Student: What surface does the binder cover on this DUF4439 domain-containing protein?

The target sequence is: MNESEALRWRIWLELELEAVWLYPVIGARFDALHAAATAAHEEHSDLRDALVSVLADADIEPPGPLVSYEVGDLDSVEDAQDVAAGLEQRLCASIAALTGEVDGEERERVVRELRATAVRAASWGAAPQPFPGLG

The starting nanobody is: QLQLVETGGGLVKPGGSLRLSCVVSGFSISTSFMAWVRQAPGKELEWVSDINQEEGLIYYADSVKGRFTISTDNAKNTLYLQMSSLKPEDTAVYYCARFVISVDEFESYWGQGTQVTVSS

Modelled complex:
Amino acid sequence: MNESEALRWRIWLELELEAVWLYPVIGARFDALHAAATAAHEEHSDLRDALVSVLADADIEPPGPLVSYEVGDLDSVEDAQDVAAGLEQRLCASIAALTGEVDGEERERVVRELRATAVRAASWGAAPQPFPGLG
Amino acid sequence: QLQLVETGGGLVKPGGSLRLSCVVSGFSISTSFMAWVRQAPGKELEWVSDINQEEGLIYYADSVKGRFTISTDNAKNTLYLQMSSLKPEDTAVYYCARFVISVDEFESYWGQGTQVTVSS
Repeated sequence: MNESEALRWRIWLELELEAVWLYPVIGARFDALHAAATAAHEEHSDLRDALVSVLADADIEPPGPLVSYEVGDLDSVEDAQDVAAGLEQRLCASIAALTGEVDGEERERVVRELRATAVRAASWGAAPQPFPGLG
Repeated sequence: QLQLVETGGGLVKPGGSLRLSCVVSGFSISTSFMAWVRQAPGKELEWVSDINQEEGLIYYADSVKGRFTISTDNAKNTLYLQMSSLKPEDTAVYYCARFVISVDEFESYWGQGTQVTVSS
């Protein structure tokens, strides 16, 4: 694993650690988002564990979580949706950058996760203009 | 101004065929990562197919592989989804989407969607 690839795996894991922190906060604050936040937390916990294993298998020390994260406003359901969508969009960008560093079966797995993350981002509202022709 | 406009949906019997079109303006599909994503009633979004012309790569979900074909007409700036051997499970709103990937950025643009209904 070269230095450029290792950086991309580490950046992805750092964002997964943020997601693992964020979604329990959203679920605890907003009953309406509890089920979606619980599902997202489970998915991101599985991804965190998988990425820790990828780095460990390459003899690279995985980054650990921060004590807390600066995520912006969480005063309303709409705020929480915007924050979650924004984080999923940052995950998409990070995973997409990694696709350029990997090949074969590994690239297929990374692209599969990119697709899943793009769908999750859309589900939380990360679409700049889903219907631009409607005005 | 970016626009993605899906057409070609409708009611079709099981085993039938449809071709969906997505006419885009404001960008070139030849240099874009384009996808079809669908949502069945009461279900989550499902990634159906994508094409990255610059890399020469095409993807199909297992549920549609062998039945659906993604293609482009660069001169018309149009993305297609040819759907064959349609099943009731293919009933959904089908969205055309563009993804823009750059250094540390990821943006998505979606059309309005077109309804496909597969029913006896």

Tutor: It covers a mostly helical face, where alanines and other nonpolar residues lie beside arginines. All the structures and binding effects we discuss are computed predictions, with no laboratory measurement behind them. Numbering runs sequentially along each chain, without an antibody scheme.

Student: If you try F33W in the binder, what do you anticipate for binding?

Tutor: A predicted improvement. In CDR1, Phe33 has no steady target contact, whereas Trp33 rests against the target's Leu114. The larger ring probably reaches nonpolar surface that phenylalanine misses. This substitution carries forward.

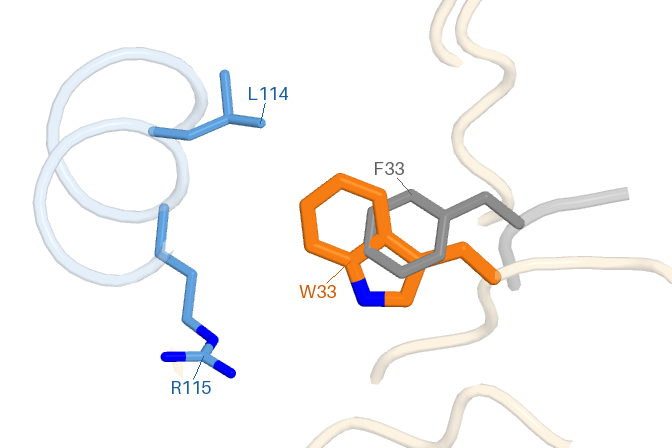
F33W near Leu114 and Arg115, with the old side chain gray, the new one orange and target residues blue. Each close-up shows one of several predicted models, with close polar atoms joined by dashes; the discussion ignores those that don't recur across predictions.

Student: Tell me what F106H does to predicted affinity.

Tutor: It lowers it sharply. Phe106 in CDR3 sits against the target's Cys92, Ala93, Leu114 and Ala118, while histidine only grazes Gln89 and Ala93. The binder shifts and gains contacts elsewhere, but a smaller, polar ring seems ill suited to this hydrophobic patch. Phe106 stays.

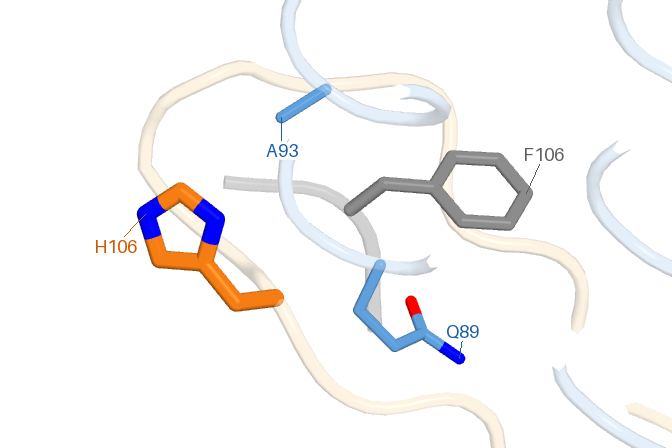
F106H near target Gln89 and Ala93, with the old binder laid onto the new pose.

Student: Does Y59D bring stronger predicted binding than the best design so far?

Tutor: Yes, stronger binding is expected, and we keep it. Tyr59 in CDR2 leans on the target's Arg115, whereas aspartate forms a salt bridge with it, suggesting that an opposite charge suits this spot. The pose also adjusts, bringing the binder's Trp33 against target Val111 and Arg115.

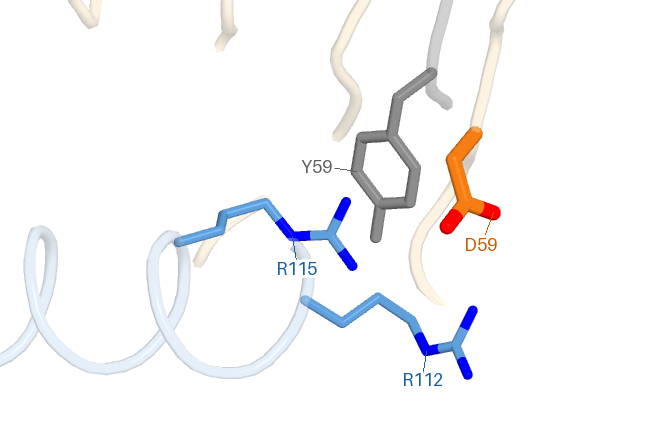
Y59D beside target Arg112 and Arg115.

Student: Does D50L make the modelled association less stable?

Tutor: Yes, far less stable. Asp50 in CDR2 both touches the target's Arg115 and pairs with its charge. Leucine cannot supply that charge, which may explain the decline, but this variant's placement is too uncertain to describe its contacts.

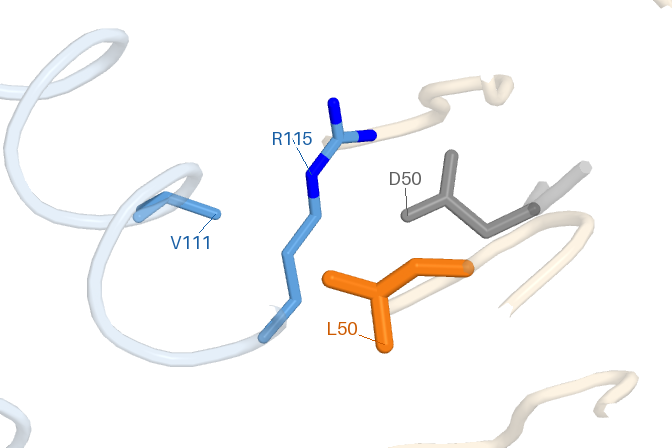
D50L with target Val111 and Arg115.

Student: What would you anticipate from Y109N?

Tutor: A decline in predicted binding. Neither residue at this CDR3 position touches the target steadily, so direct contacts don't explain it. The binder moves, and its framework Leu45 loses a backbone hydrogen bond to target Ser123.

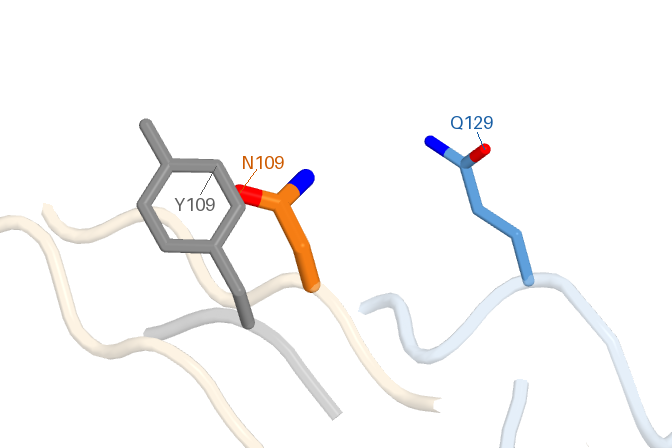
Y109N near target Gln129.

Student: What does W33Y do to affinity?

Tutor: It is predicted to lower it greatly. The binder's Trp33 spans target Val111, Leu114 and Arg115, while tyrosine reaches only Val111. A single aromatic ring apparently covers too little of this helix.

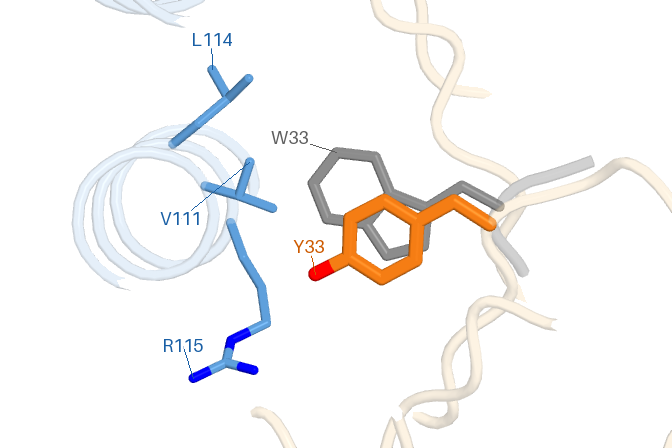
W33Y beside target Val111, Leu114 and Arg115.

Student: Does W33L+D59Y give stronger binding than the best design so far?

Tutor: No, predicted binding is much weaker. The binder's Leu33 holds none of tryptophan's contacts steadily, and Tyr59 touches target Arg115 without the salt bridge. Either loss could matter, and this round cannot separate them.

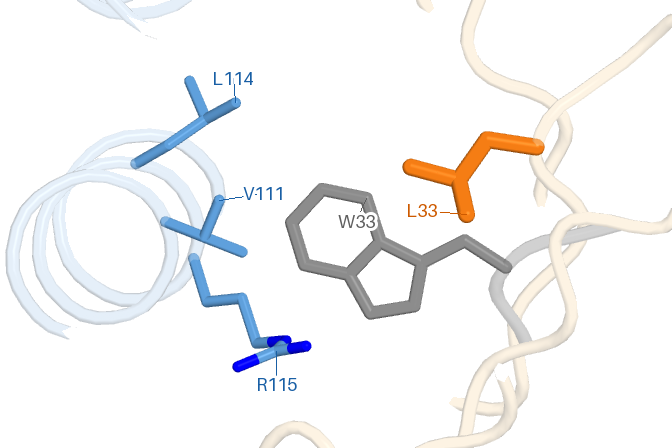
W33L with target Val111, Leu114 and Arg115.

Student: Does D104Y destabilize the association?

Tutor: Yes, the modelled complex is much less stable. Asp104 in CDR3 forms a salt bridge with target Arg8, whereas tyrosine finds no steady partner. The pose changes, separating binder Trp33 from target Val111 and binder Ile101 from target Ala96. The bulky ring may disturb the loop, so the lost charge need not be the cause.

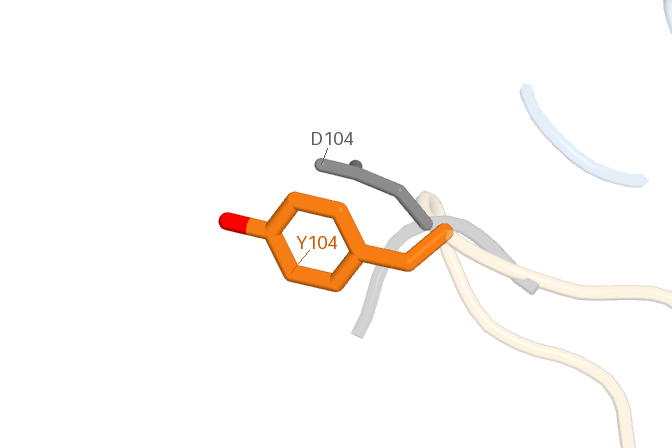
D104Y, with the old binder laid onto the new pose and no target residue close enough to draw.

Student: If you try D59S+I101V, what outcome do you expect?

Tutor: A large predicted decline. The binder's Ser59 offers target Arg115 a hydrogen bond in place of a salt bridge. In CDR3, Ile101 touches target Ala96 and Leu114, while the shorter valine keeps only Ala96. Lost charge and reduced packing may both contribute.

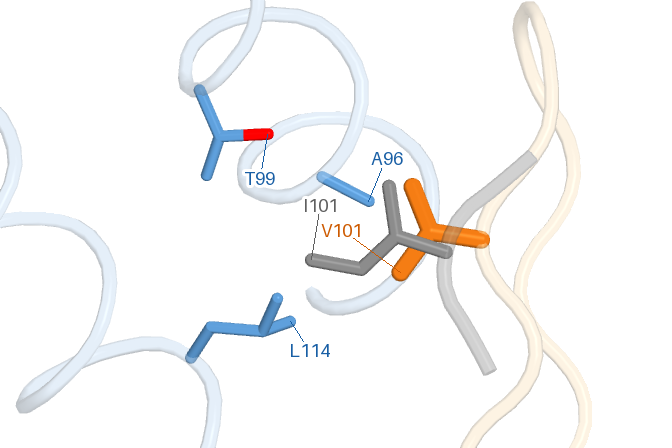
I101V near target Ala96, Thr99 and Leu114.

Student: Tell me how W33M+F99L affects affinity.

Tutor: Computed affinity falls steeply. The binder's Met33 merely brushes target Val111 and Arg115, and loses Leu114. In CDR3, Phe99 lies against target Ala118, but leucine makes no lasting contact. Two aromatic surfaces disappear together, so neither takes the blame alone.

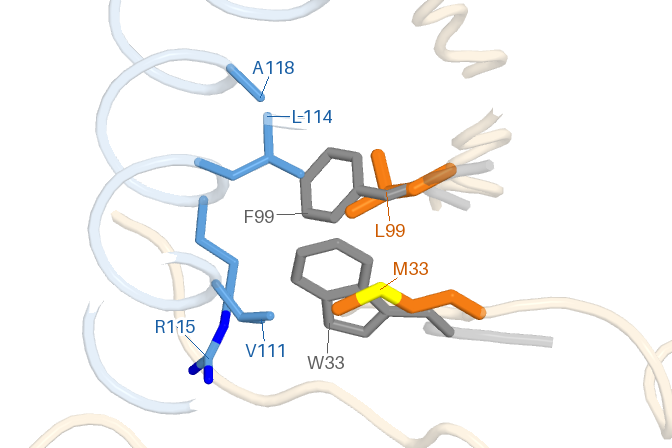
W33M+F99L with target Val111, Leu114, Arg115 and Ala118.

Student: Does W33L+M34V strengthen binding?

Tutor: No, it is expected to weaken greatly. The binder's Leu33 again loses tryptophan's contacts, while neighbouring position 34 has no steady target contact as either methionine or valine. The binder also shifts, and its Asp104 parts from target Arg8. The missing ring is a plausible cause, though an indirect effect of Val34 remains possible.

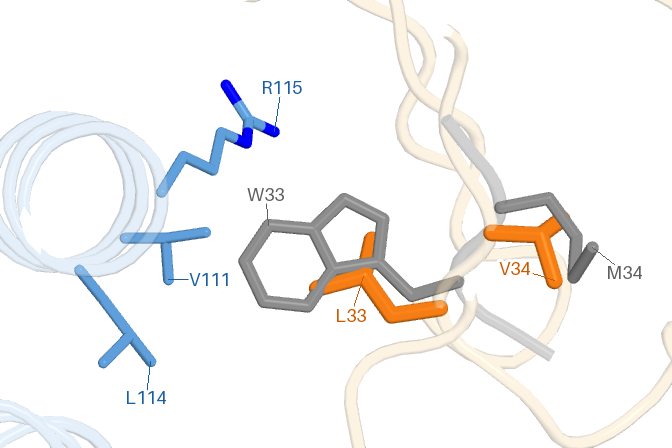
W33L+M34V near target Val111, Leu114 and Arg115.

Student: Does E55D make the association less stable?

Tutor: No, predicted stability is about the same. Glu55 in CDR2 forms a salt bridge with target Arg107, and the shorter aspartate has no steady contact. That bridge seems to add little, perhaps because water competes for the charges. The best design so far keeps Glu55.

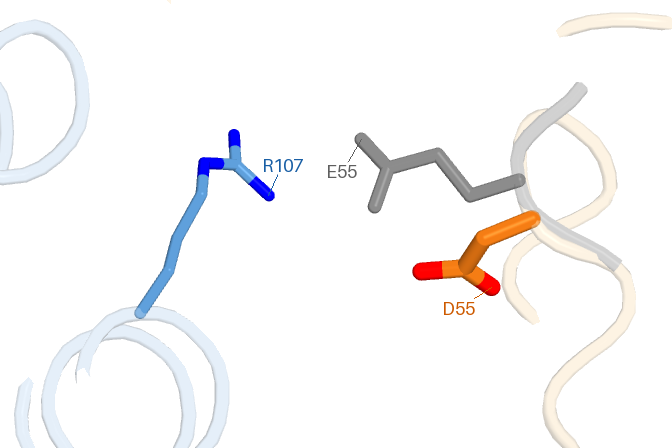
E55D beside target Arg107.

Student: What do you anticipate for Y109A?

Tutor: A large drop in predicted binding. Like the binder's Tyr109, alanine makes no steady target contact. As with asparagine, the pose moves and the hydrogen bond from binder Leu45 to target Ser123 disappears. Tyrosine might support the shape of CDR3, but the contacts don't establish that.

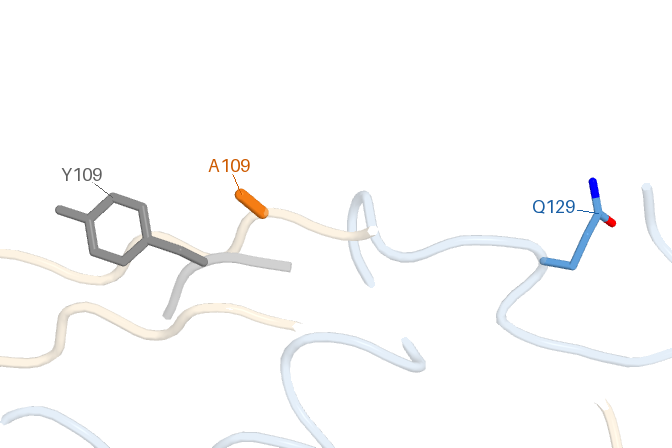
Y109A near target Gln129.

Student: What does F99L alone do to affinity?

Tutor: It lowers predicted affinity substantially. The binder's Leu99 only skims target Ala118 and Val119, where phenylalanine sits against Ala118. As the pose shifts, binder Trp47 leaves target Arg115 and binder Ile101 leaves target Ala96. The ring may therefore help seat the surrounding interface.

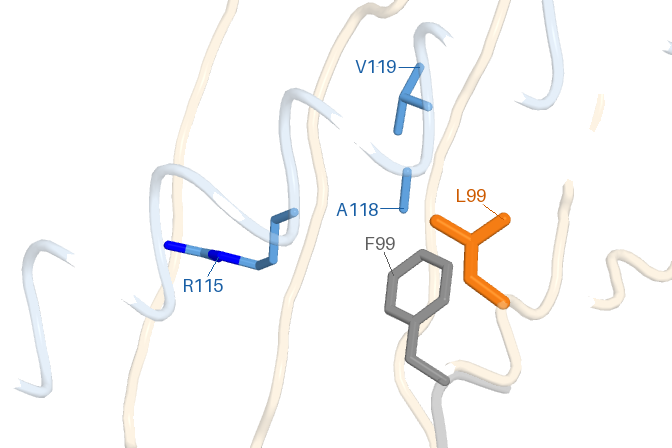
F99L with target Arg115, Ala118 and Val119.

Student: Does F99L+I101L bind more strongly than the best design so far?

Tutor: No, modelled binding is far weaker. The binder's Leu101 preserves isoleucine's contacts with target Ala96 and Leu114, but Leu99 loses its hold on target Ala118. Given the previous round, F99L could account for the decline, leaving the effect of I101L unknown.

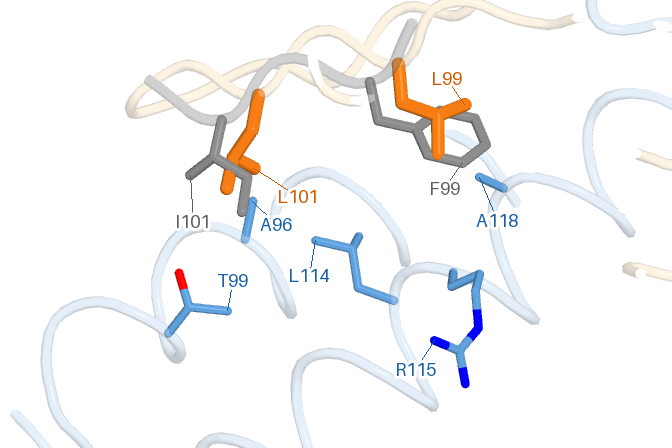
F99L+I101L near target Ala96, Thr99, Leu114, Arg115 and Ala118.

Student: Is the association less stable with F106Y?

Tutor: Yes, much less stable in the prediction. The binder's Phe106 contacts target Cys92, Ala96, Leu114 and Ala118. Tyrosine keeps Cys92 and Ala118, trades the others for Gln89 and Ala121, and hydrogen bonds to the backbone of Ala118. Accommodating its hydroxyl seems to displace the binder, whose Trp33 loses target Val111. A new hydrogen bond need not repay disturbed packing.

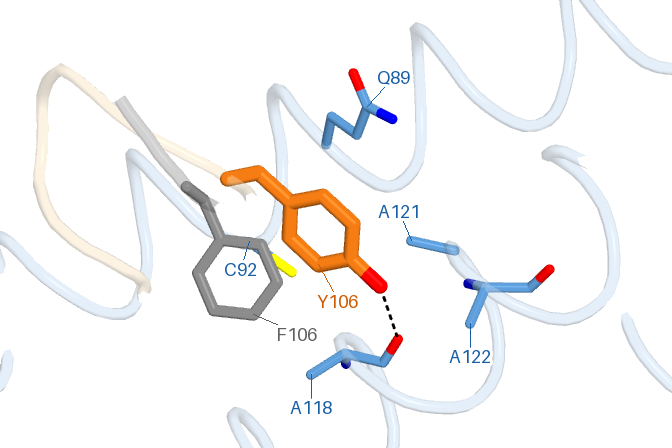
F106Y among target Gln89, Cys92, Ala118, Ala121 and Ala122, with the old binder laid onto the new pose.

Student: If you try D104G+E105D, what outcome do you anticipate?

Tutor: A predicted improvement, and both substitutions are kept. In CDR3, Gly104 gives up the salt bridge to target Arg8 and lightly touches Ala93, while position 105 grazes target Ala96 before and after. These contacts don't explain the gain. Glycine may let the loop settle more comfortably, but neither substitution can be credited separately.

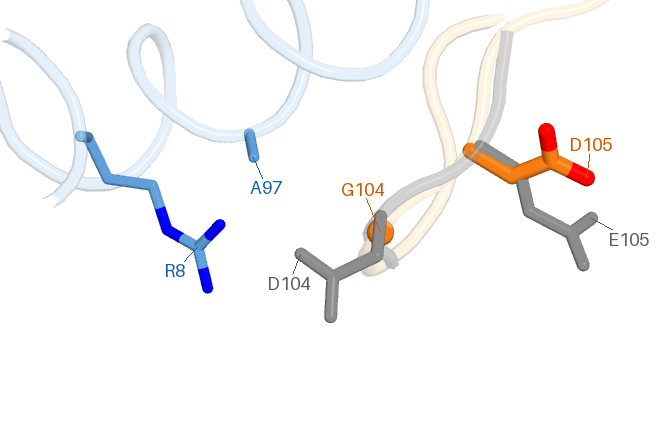
D104G+E105D near target Arg8 and Ala97.

Student: Which design comes out best overall?

Tutor: The one carrying F33W+Y59D+D104G+E105D. It is predicted to bind far better than the start, and its interface is modelled with confidence.

Its sequence is: QLQLVETGGGLVKPGGSLRLSCVVSGFSISTSWMAWVRQAPGKELEWVSDINQEEGLIDYADSVKGRFTISTDNAKNTLYLQMSSLKPEDTAVYYCARFVISVGDFESYWGQGTQVTVSS

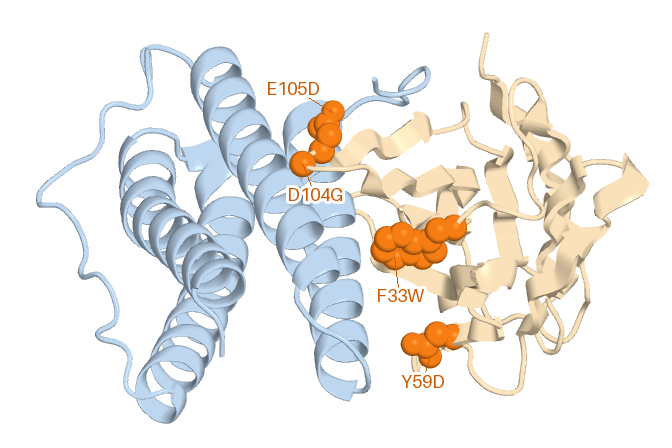
The whole final complex, with the target pale blue, the binder pale orange and side chains that differ from the start as orange spheres.

Student: So what does this target want from a binder?

Tutor: The predictions favor negative charge around the target's Arg115, supplied by binder Asp50 and Asp59, alongside broad nonpolar packing. They favor tryptophan at binder position 33, spanning target Val111, Leu114 and Arg115, and phenylalanines at 99 and 106, both meeting target Ala118. The binder's Ile101 covers target Ala96 and Leu114, while its framework Val37, Leu45, Trp47 and Trp110 extend the contact along the helix.

Elsewhere in the binder, they favor keeping Tyr109, despite its lack of steady contact, and pairing Gly104 with Asp105. Salt bridges to target Arg8 and Arg107 appear dispensable. They argue against smaller side chains at 33, leucine at 50 or 99, tyrosine at 104, and more polar rings at 106.